# Designing a nanobody against a peptidyl-prolyl isomerase

Our target is a eukaryotic peptidyl-prolyl cis-trans isomerase, an enzyme that speeds rotation about the peptide bond preceding proline. The site we are looking at combines a cluster of aromatic and aliphatic side chains with polar loops that carry several charges.

Here is the target: MYASSLFVDMTRSKDEALDLIKKYKQQIEAGEYTFEELARTESDCSSAHSGGDLNFFSRGQMQKPFEDAAFKLEIGEMCGPVYTDSGIHLIKRIA

And here is our starting nanobody: QVQLQESGGGLVQPGGSLRLSCAASGTIISLASMGWYRQAPGKERELVASISSKGRIKYAESVEGRFTISRDNVKNTLYLQMNSLKPEDTAMYYCRDLFSGSWGQGTQVTVSS

Predicted complex (target, then binder):
């Protein structure tokens, strides 16, 4: 699985993190920003420097809720909000 | 693979200090959201301190003002400076990469007179 992530960690309140993820999702769906543009500026994952690019990963390498959501995606599809106990994600399948 | 190794735990008297270290590989500490967690016997693992990829810091209310999270980008190491230690701080302390969810093996801190 090749995917990108936009991650908002739980150093914010849960409500703040969710509001941000919903905002970013709406901005991407409206074409205001690309996923990669927002990931570079807003994501709390180290992949932010690469537009959220996680490269290839297998099952067992990510948190279970992230893995389950990512492996249901079709190529080019985005999903979220996806909750883990450390934050909230948007996920976009690249290949 | 993200790999994390904690060190610096030990036995200390109340009021004492310890500095925990977490050496990382497979992730870049300066670019990652990281956390310190602890688990006392019979209790759930709880967040103690976190630092976001952009430097936003959060502490559990019970440790604020006593503990300081920091990182050394050259050594790729996360730290927890623990001052004014209390018996209730006794726990196994874990380092975590918040995106991947990876944990270290833990280091024991025991505060006892």
């Amino acid at each position: 699985m090749y995917a990108s992530s936009l991650f908002v960690d739980m150093t914010r309140s849960k409500d703040e993190a969710l509001d941000l993820i919903k905002k970013y999702k709406q901005q991407i769906e409206a074409g205001e920003y690309t996923f990669e543009e927002l990931a570079r500026t807003e994501s709390d994952c180290s992949s932010a420097h690469s537009g959220g690019d996680l490269n290839f990963f297998s099952r067992g390498q990510m948190q279970k809720p992230f893995e389950d959501a990512a492996f249901k995606l079709e190529i080019g599809e985005m999903c979220g909000p996806v909750y883990t106990d450390s934050g909230i994600h948007l996920i976009k399948r690249i290949a | 693979q993200v790999q994390l190794q904690e060190s610096g735990g030990g036995l200390v008297q109340p009021g004492g200090s310890l500095r925990l270290s977490c050496a990382a590989s497979g992730t870049i500490i300066s670019l990652a959201s990281m956390g310190w967690y602890r688990q006392a016997p019979g209790k759930e693992r709880e967040l103690v301190a976190s630092i976001s990829s952009k430097g936003r810091i959060k502490y559990a209310e019970s440790v604020e003002g006593r503990f300081t999270i920091s990182r050394d980008n050259v050594k790729n190491t996360l730290y927890l400076q623990m001052n004014s230690l209390k018996p209730e701080d006794t726990a196994m302390y874990y380092c975590r990469d918040l995106f991947s969810g990876s944990w270290g093996q833990g280091t024991q801190v025991t505060v006892s007179s």

Numbering runs sequentially along each chain, without an antibody scheme. Every structure is a model, and every verdict on binding is computed from it, not measured.

At the outset, the nanobody's CDR3 places F99 among target residues S5, F7, C45, L54, M62, F66 and H89, and L98 against target F7 and S86. CDR1 reaches target D9, S46 and H49, while CDR2 lies along target T11, R12 and D44. We compare each variant with the reference, meaning the best design so far.

## R96N/F99H

We begin with R96N/F99H, which ranks far worse than the starting design. Binder R96 ordinarily forms a salt bridge with target D85, and F99 occupies the hydrophobic cluster. The variant has no reliable pose. Losing the charge and making the ring polar could each contribute.

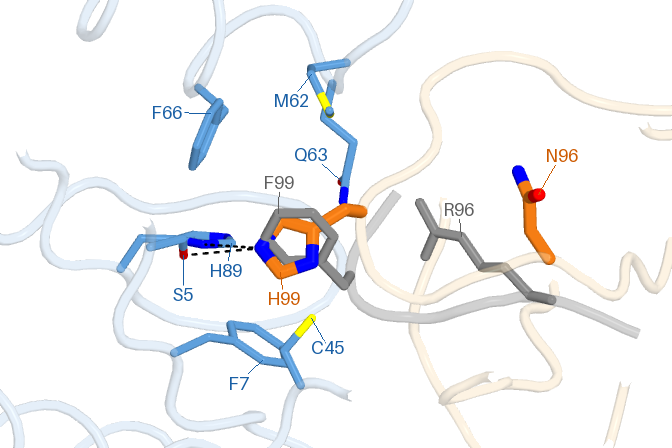
R96N/F99H is shown with target F7, M62, F66 and H89, with old side chains in gray, new ones in orange and target residues in blue. Dashes in these pictures mark polar contacts in a single prediction; some don't hold up in repeat predictions, and the text doesn't count them.

## S33A/S53I

With S33A/S53I, predicted affinity decreases sharply. In the reference, binder S33 hydrogen-bonds to target D9 and the backbone of D44, and binder S53 also bonds to D44. Both hydroxyls disappear, which may be why the model cannot settle on a placement against these polar residues.

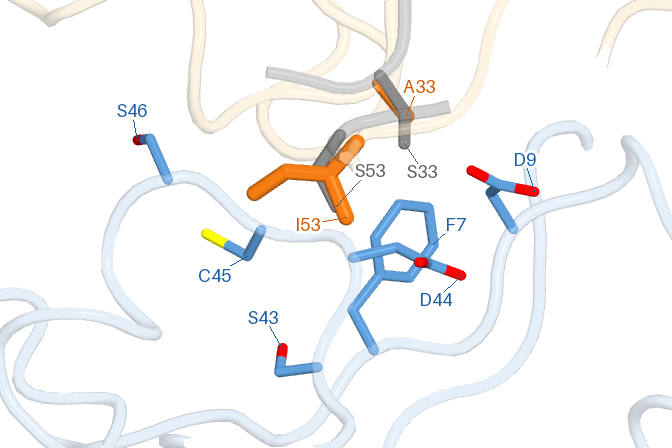
S33A/S53I appears beside target D9, S43 and D44.

## S33A/L98E

S33A/L98E underperforms in silico. Again the hydroxyl facing target D9 goes, and now a carboxylate replaces the leucine resting on target F7 and S86. An acid probably suits that aromatic neighbor poorly, though the new pose is too uncertain to tell.

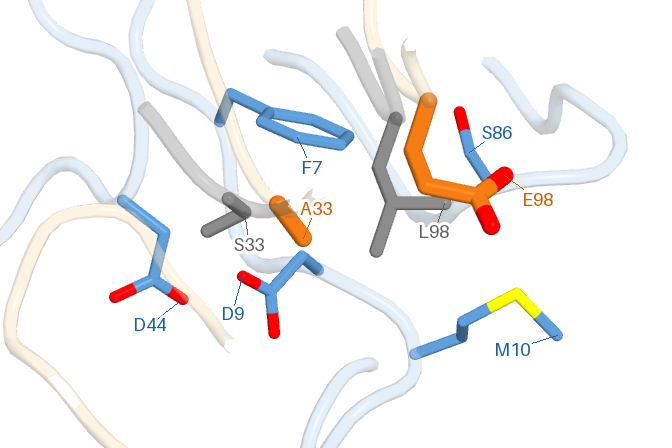
Target F7, D9 and S86 frame S33A/L98E.

## S50D/R96K

S50D/R96K scores above the starting design and becomes our reference. Binder K96 keeps the salt bridge to target D85 and adds a hydrogen bond to S86. Binder D50 rests against target T11, which serine only grazed, and binder K58 gains a bond to the T11 backbone. CDR1 gives up some contacts, including backbone bonds to target S46 and D44. The gains seem to outweigh the losses, but we cannot credit either substitution alone.

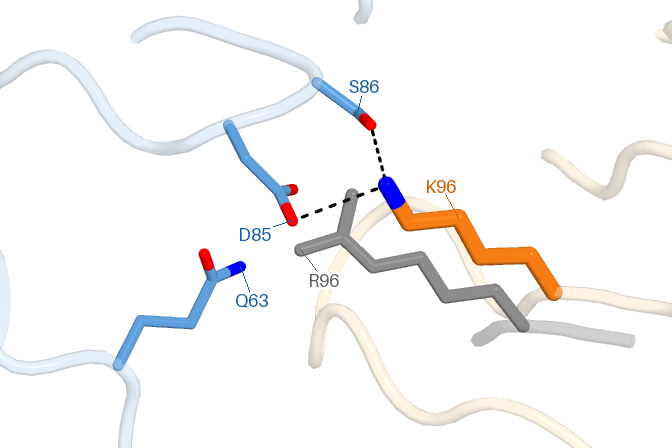
R96K is drawn with target Q63, D85 and S86.

## S33D/G101N

S33D/G101N is computed to be strongly unfavorable. Binder S33 hydrogen-bonds to target D9, so aspartate there would plausibly set acid against acid. Binder G101 only brushes target Q63 and D85, although its flexibility may matter to the loop. No dependable pose emerges to separate these ideas.

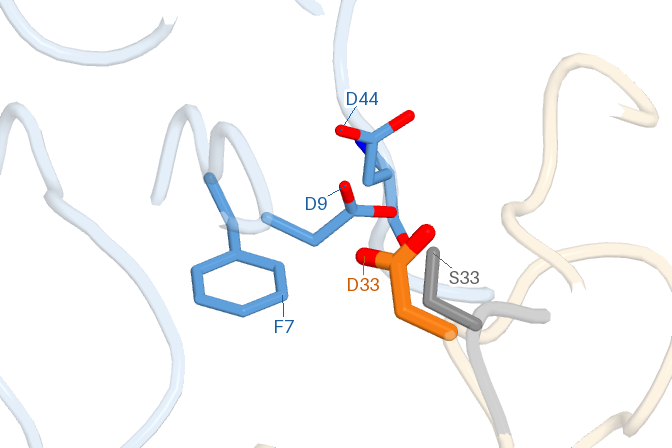
S33D is overlaid on the reference pose near target F7, D9 and D44.

## S52I/L98F

S52I/L98F ranks worse than the reference. Binder I52 leans on target D9, where serine hardly made contact, and F98 keeps target F7 and S86 while reaching T11. Elsewhere, among other shifts, binder D50 and K58 lose their contacts with T11. With both gains and losses, the contacts offer no clear explanation.

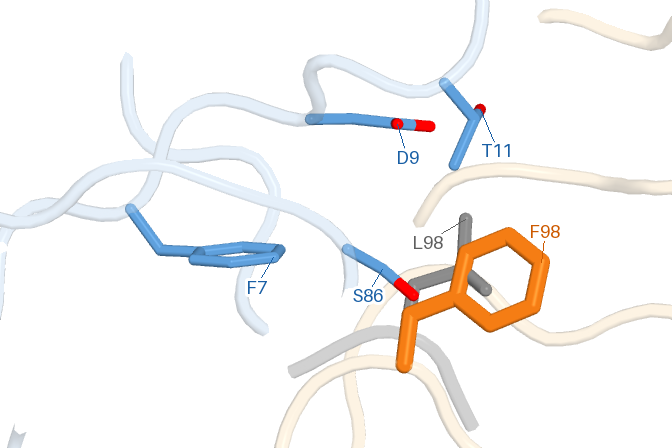
L98F sits among target F7, T11 and S86.

## S53R/L98W

S53R/L98W scores far below the reference. Before the change, binder S53 bonds to target D44 and L98 lies against target F7 and S86. Afterward, the placement is unresolved. Arginine could in principle pair with D44, but both replacements are much larger and may not fit.

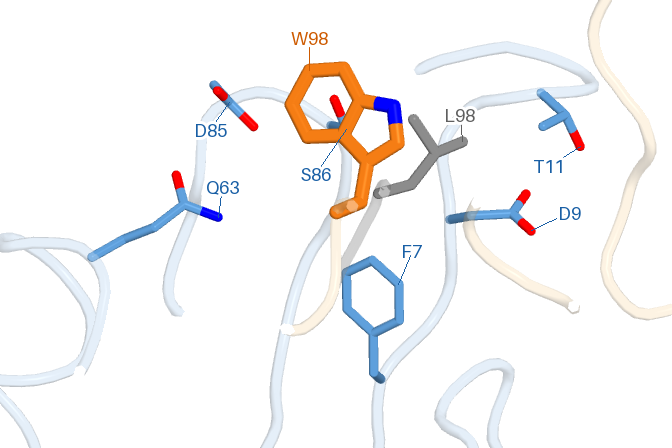
L98W is superimposed on the reference pose beside target F7, D85 and S86.

## A32D/F99L

For A32D/F99L, predicted affinity decreases steeply. Binder A32 and F99 both touch target C45 in the reference, and the variant yields no trustworthy pose. Aspartate brings charge to the edge of the hydrophobic cluster, while leucine, though nonpolar, may fill it less well than a flat ring.

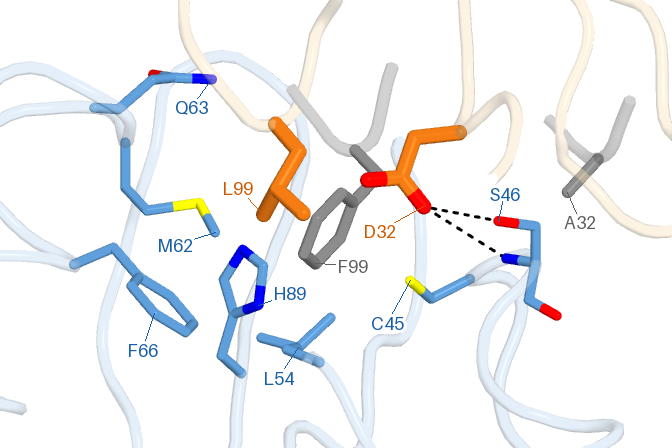
A32D/F99L is shown with target C45, L54, M62 and H89.

## K54N/L98S

K54N/L98S underperforms by a wide margin in silico. In the reference, binder K54 reaches the backbone of target T41, and L98 covers target F7 and S86. Asparagine may be too short and serine too small and polar for those roles, but we have no credible pose to check.

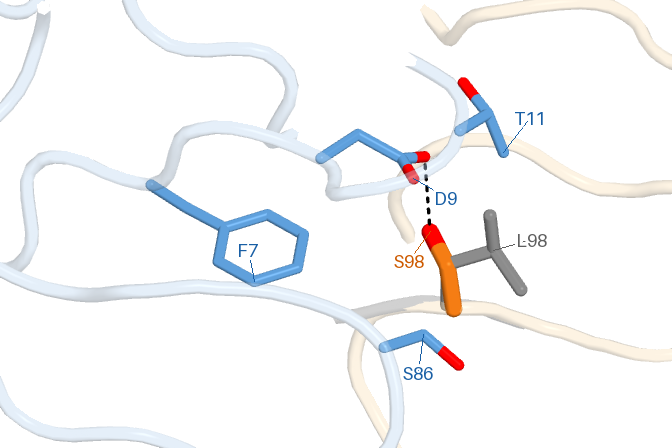
L98S appears near target F7, T11 and S86.

## R56K/F99V

R56K/F99V ranks much worse. Binder R56 lies against the like-charged target R12, and lysine preserves that charge. Valine removes the ring that meets target F7, L54 and H89, making it the likelier cause, although the model cannot place this variant with confidence.

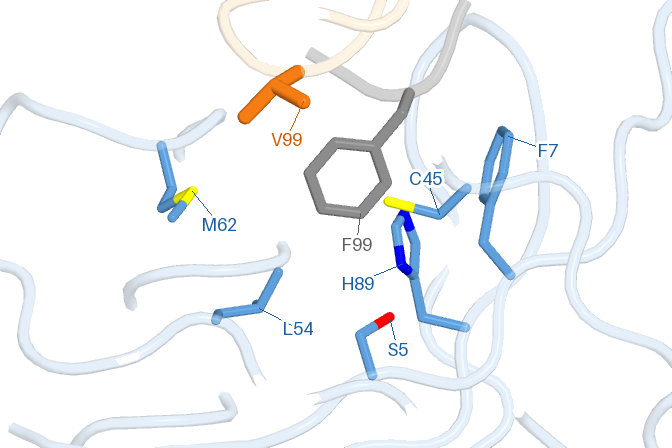
F99V is surrounded by target F7, C45, L54 and H89.

## I29P/D50F

I29P/D50F is computed to be highly unfavorable. Binder I29 has no consistent target contact, but proline could reshape CDR1. Binder D50 sits against target T11, where phenylalanine may be too bulky. Without a settled pose, both remain guesses.

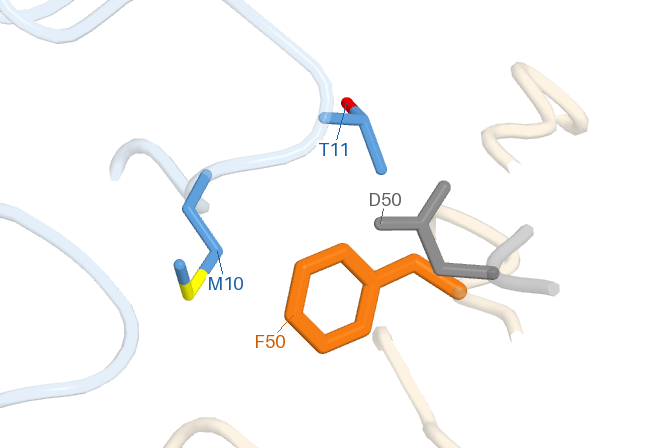
D50F is drawn beside target M10 and T11.

## S53E/L98G

S53E/L98G scores below the reference. Binder E53 gives up serine's hydrogen bond to target D44 and lies on C45 and S46 instead, perhaps repelled by the acid. Binder G98 makes a backbone bond to target Q63 but loses the packing against F7 and S86. Binder I29 newly meets target L54, Q61 and M62, suggesting a rearrangement that does not repay those losses.

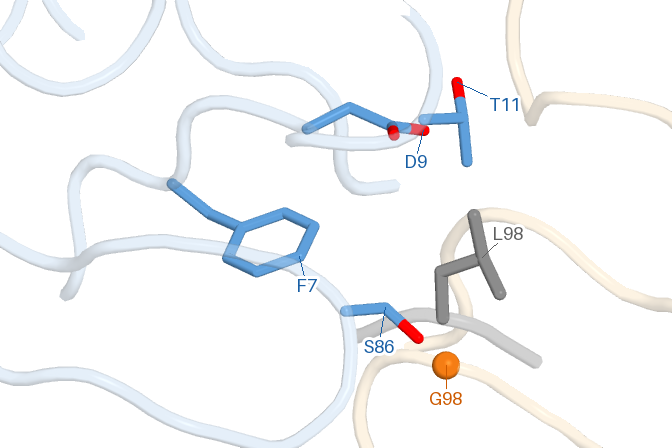
L98G is shown with target F7, D9 and S86.

## S30R/K58Y

With S30R/K58Y, predicted affinity decreases greatly. Binder S30 only skims target S46 and H49, while K58 bonds to the backbone of target T11. Arginine might crowd the first spot, and tyrosine might forfeit the bond. The pose is too doubtful to decide.

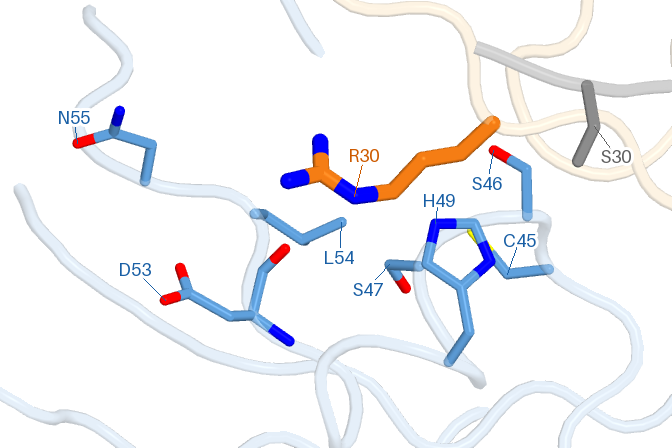
S30R is laid onto the reference pose near target S46, H49 and D53.

## S52D/S100L

S52D/S100L outperforms the reference in silico, so we carry both substitutions forward. Binder D52 packs against target D9 more closely than serine did, despite also approaching the acidic D44. Binder L100 loses serine's backbone bond to target Q63 and only grazes that loop. Neither obviously explains the gain. It may come from CDR1, where I28 and L31 pick up target H49, and A32 meets target S46.

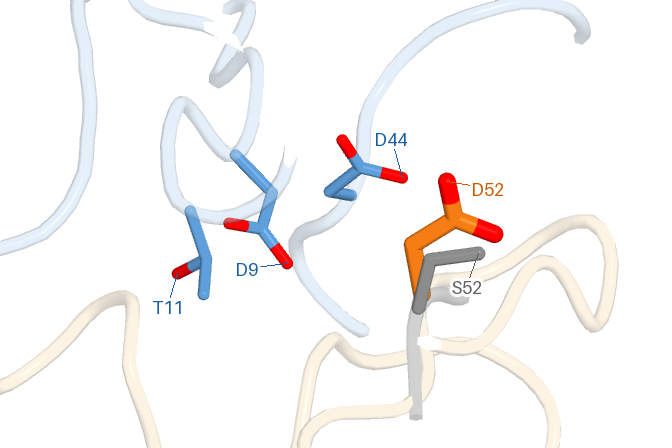
S52D lies near target D9, T11 and D44.

## D52M/F99K

D52M/F99K ranks far worse than this new reference. Methionine replaces the aspartate against target D9, and lysine replaces the ring in the hydrophobic cluster. No convincing pose remains, and burying a charge among target F7, L54, M62 and F66 would probably be costly.

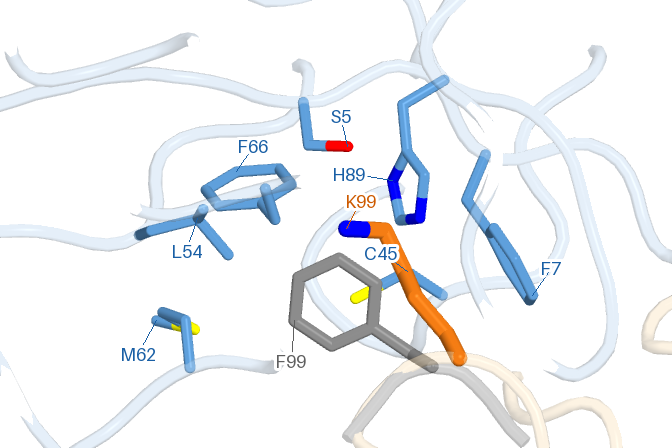
F99K is overlaid on the reference pose among target F7, L54, M62 and F66.

## S33M/L98I

S33M/L98I scores far below the reference. Methionine cannot reproduce the hydroxyl bond from binder S33 to target D9, and isoleucine changes the branching presented to target F7 and S86. The resulting placement is uncertain, and either change could be responsible.

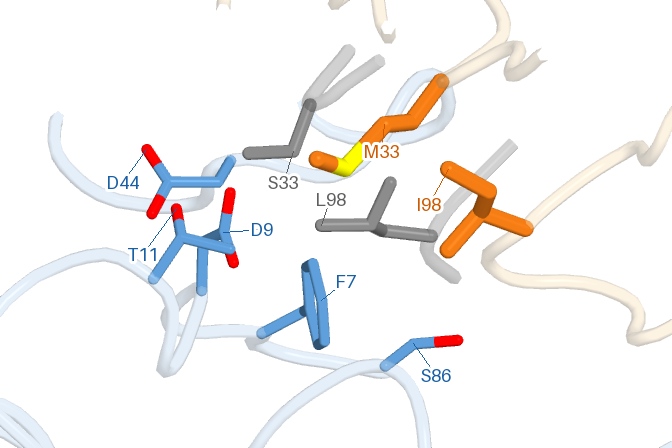
S33M/L98I appears with target F7, D9, D44 and S86.

## I28S/L31Y

With I28S/L31Y, predicted affinity increases, and we keep both substitutions. Binder S28 lets go of target H49 and just brushes S46. At binder position 31, leucine touched target S46 and H49, whereas tyrosine lies against A48 and H49. Its broad ring may suit that helical surface better, though the pair does not isolate its effect.

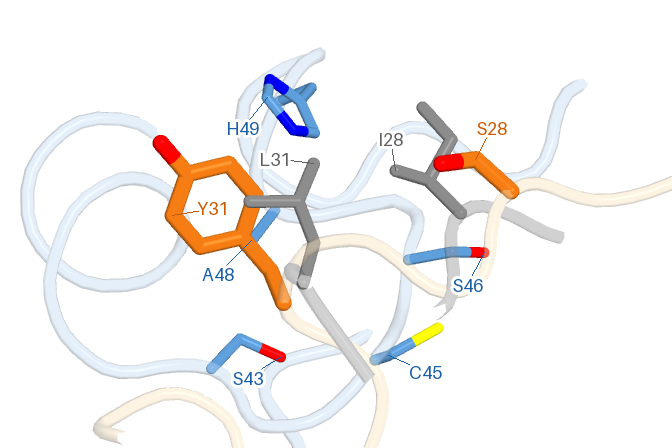
I28S/L31Y is shown beside target S46, A48 and H49.

## I28S/L31Y/S50D/S52D/R96K/S100L

Together, these substitutions give our best design, which ranks far better than the start and has a confidently predicted interface.

Its sequence is: QVQLQESGGGLVQPGGSLRLSCAASGTSISYASMGWYRQAPGKERELVADIDSKGRIKYAESVEGRFTISRDNVKNTLYLQMNSLKPEDTAMYYCKDLFLGSWGQGTQVTVSS

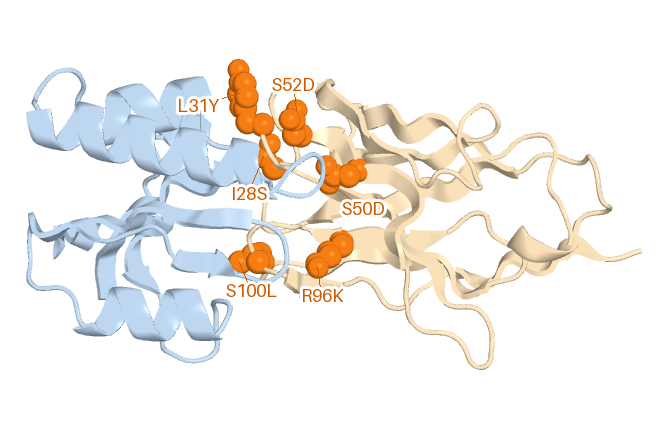
The whole final complex shows the target in pale blue and the binder in pale orange, with side chains that differ from the start as orange spheres.

So what does this target want from a binder? Every variant changes two positions, so lessons about single residues are inferences.

In CDR3, the predictions favor phenylalanine at 99 in the hydrophobic cluster, leucine at 98 against target F7 and S86, and a positive side chain at 96, with lysine reaching both target D85 and S86. They favor small hydroxyl side chains at binder 33 and 53, bonding to target D9 and D44. Around this core, the best model places Y31 on target H49, D50 on target T11, and K58 on the T11 backbone. It also pairs binder D52, K54 and R56 in salt bridges with target R12, E42 and E16, respectively.

The predictions argue against shrinking or charging the binder's F99, changing the size or shape of L98, and replacing S33 or S53 with nonpolar, bulky or acidic residues. They favor keeping those four in place and adjusting the positions around them.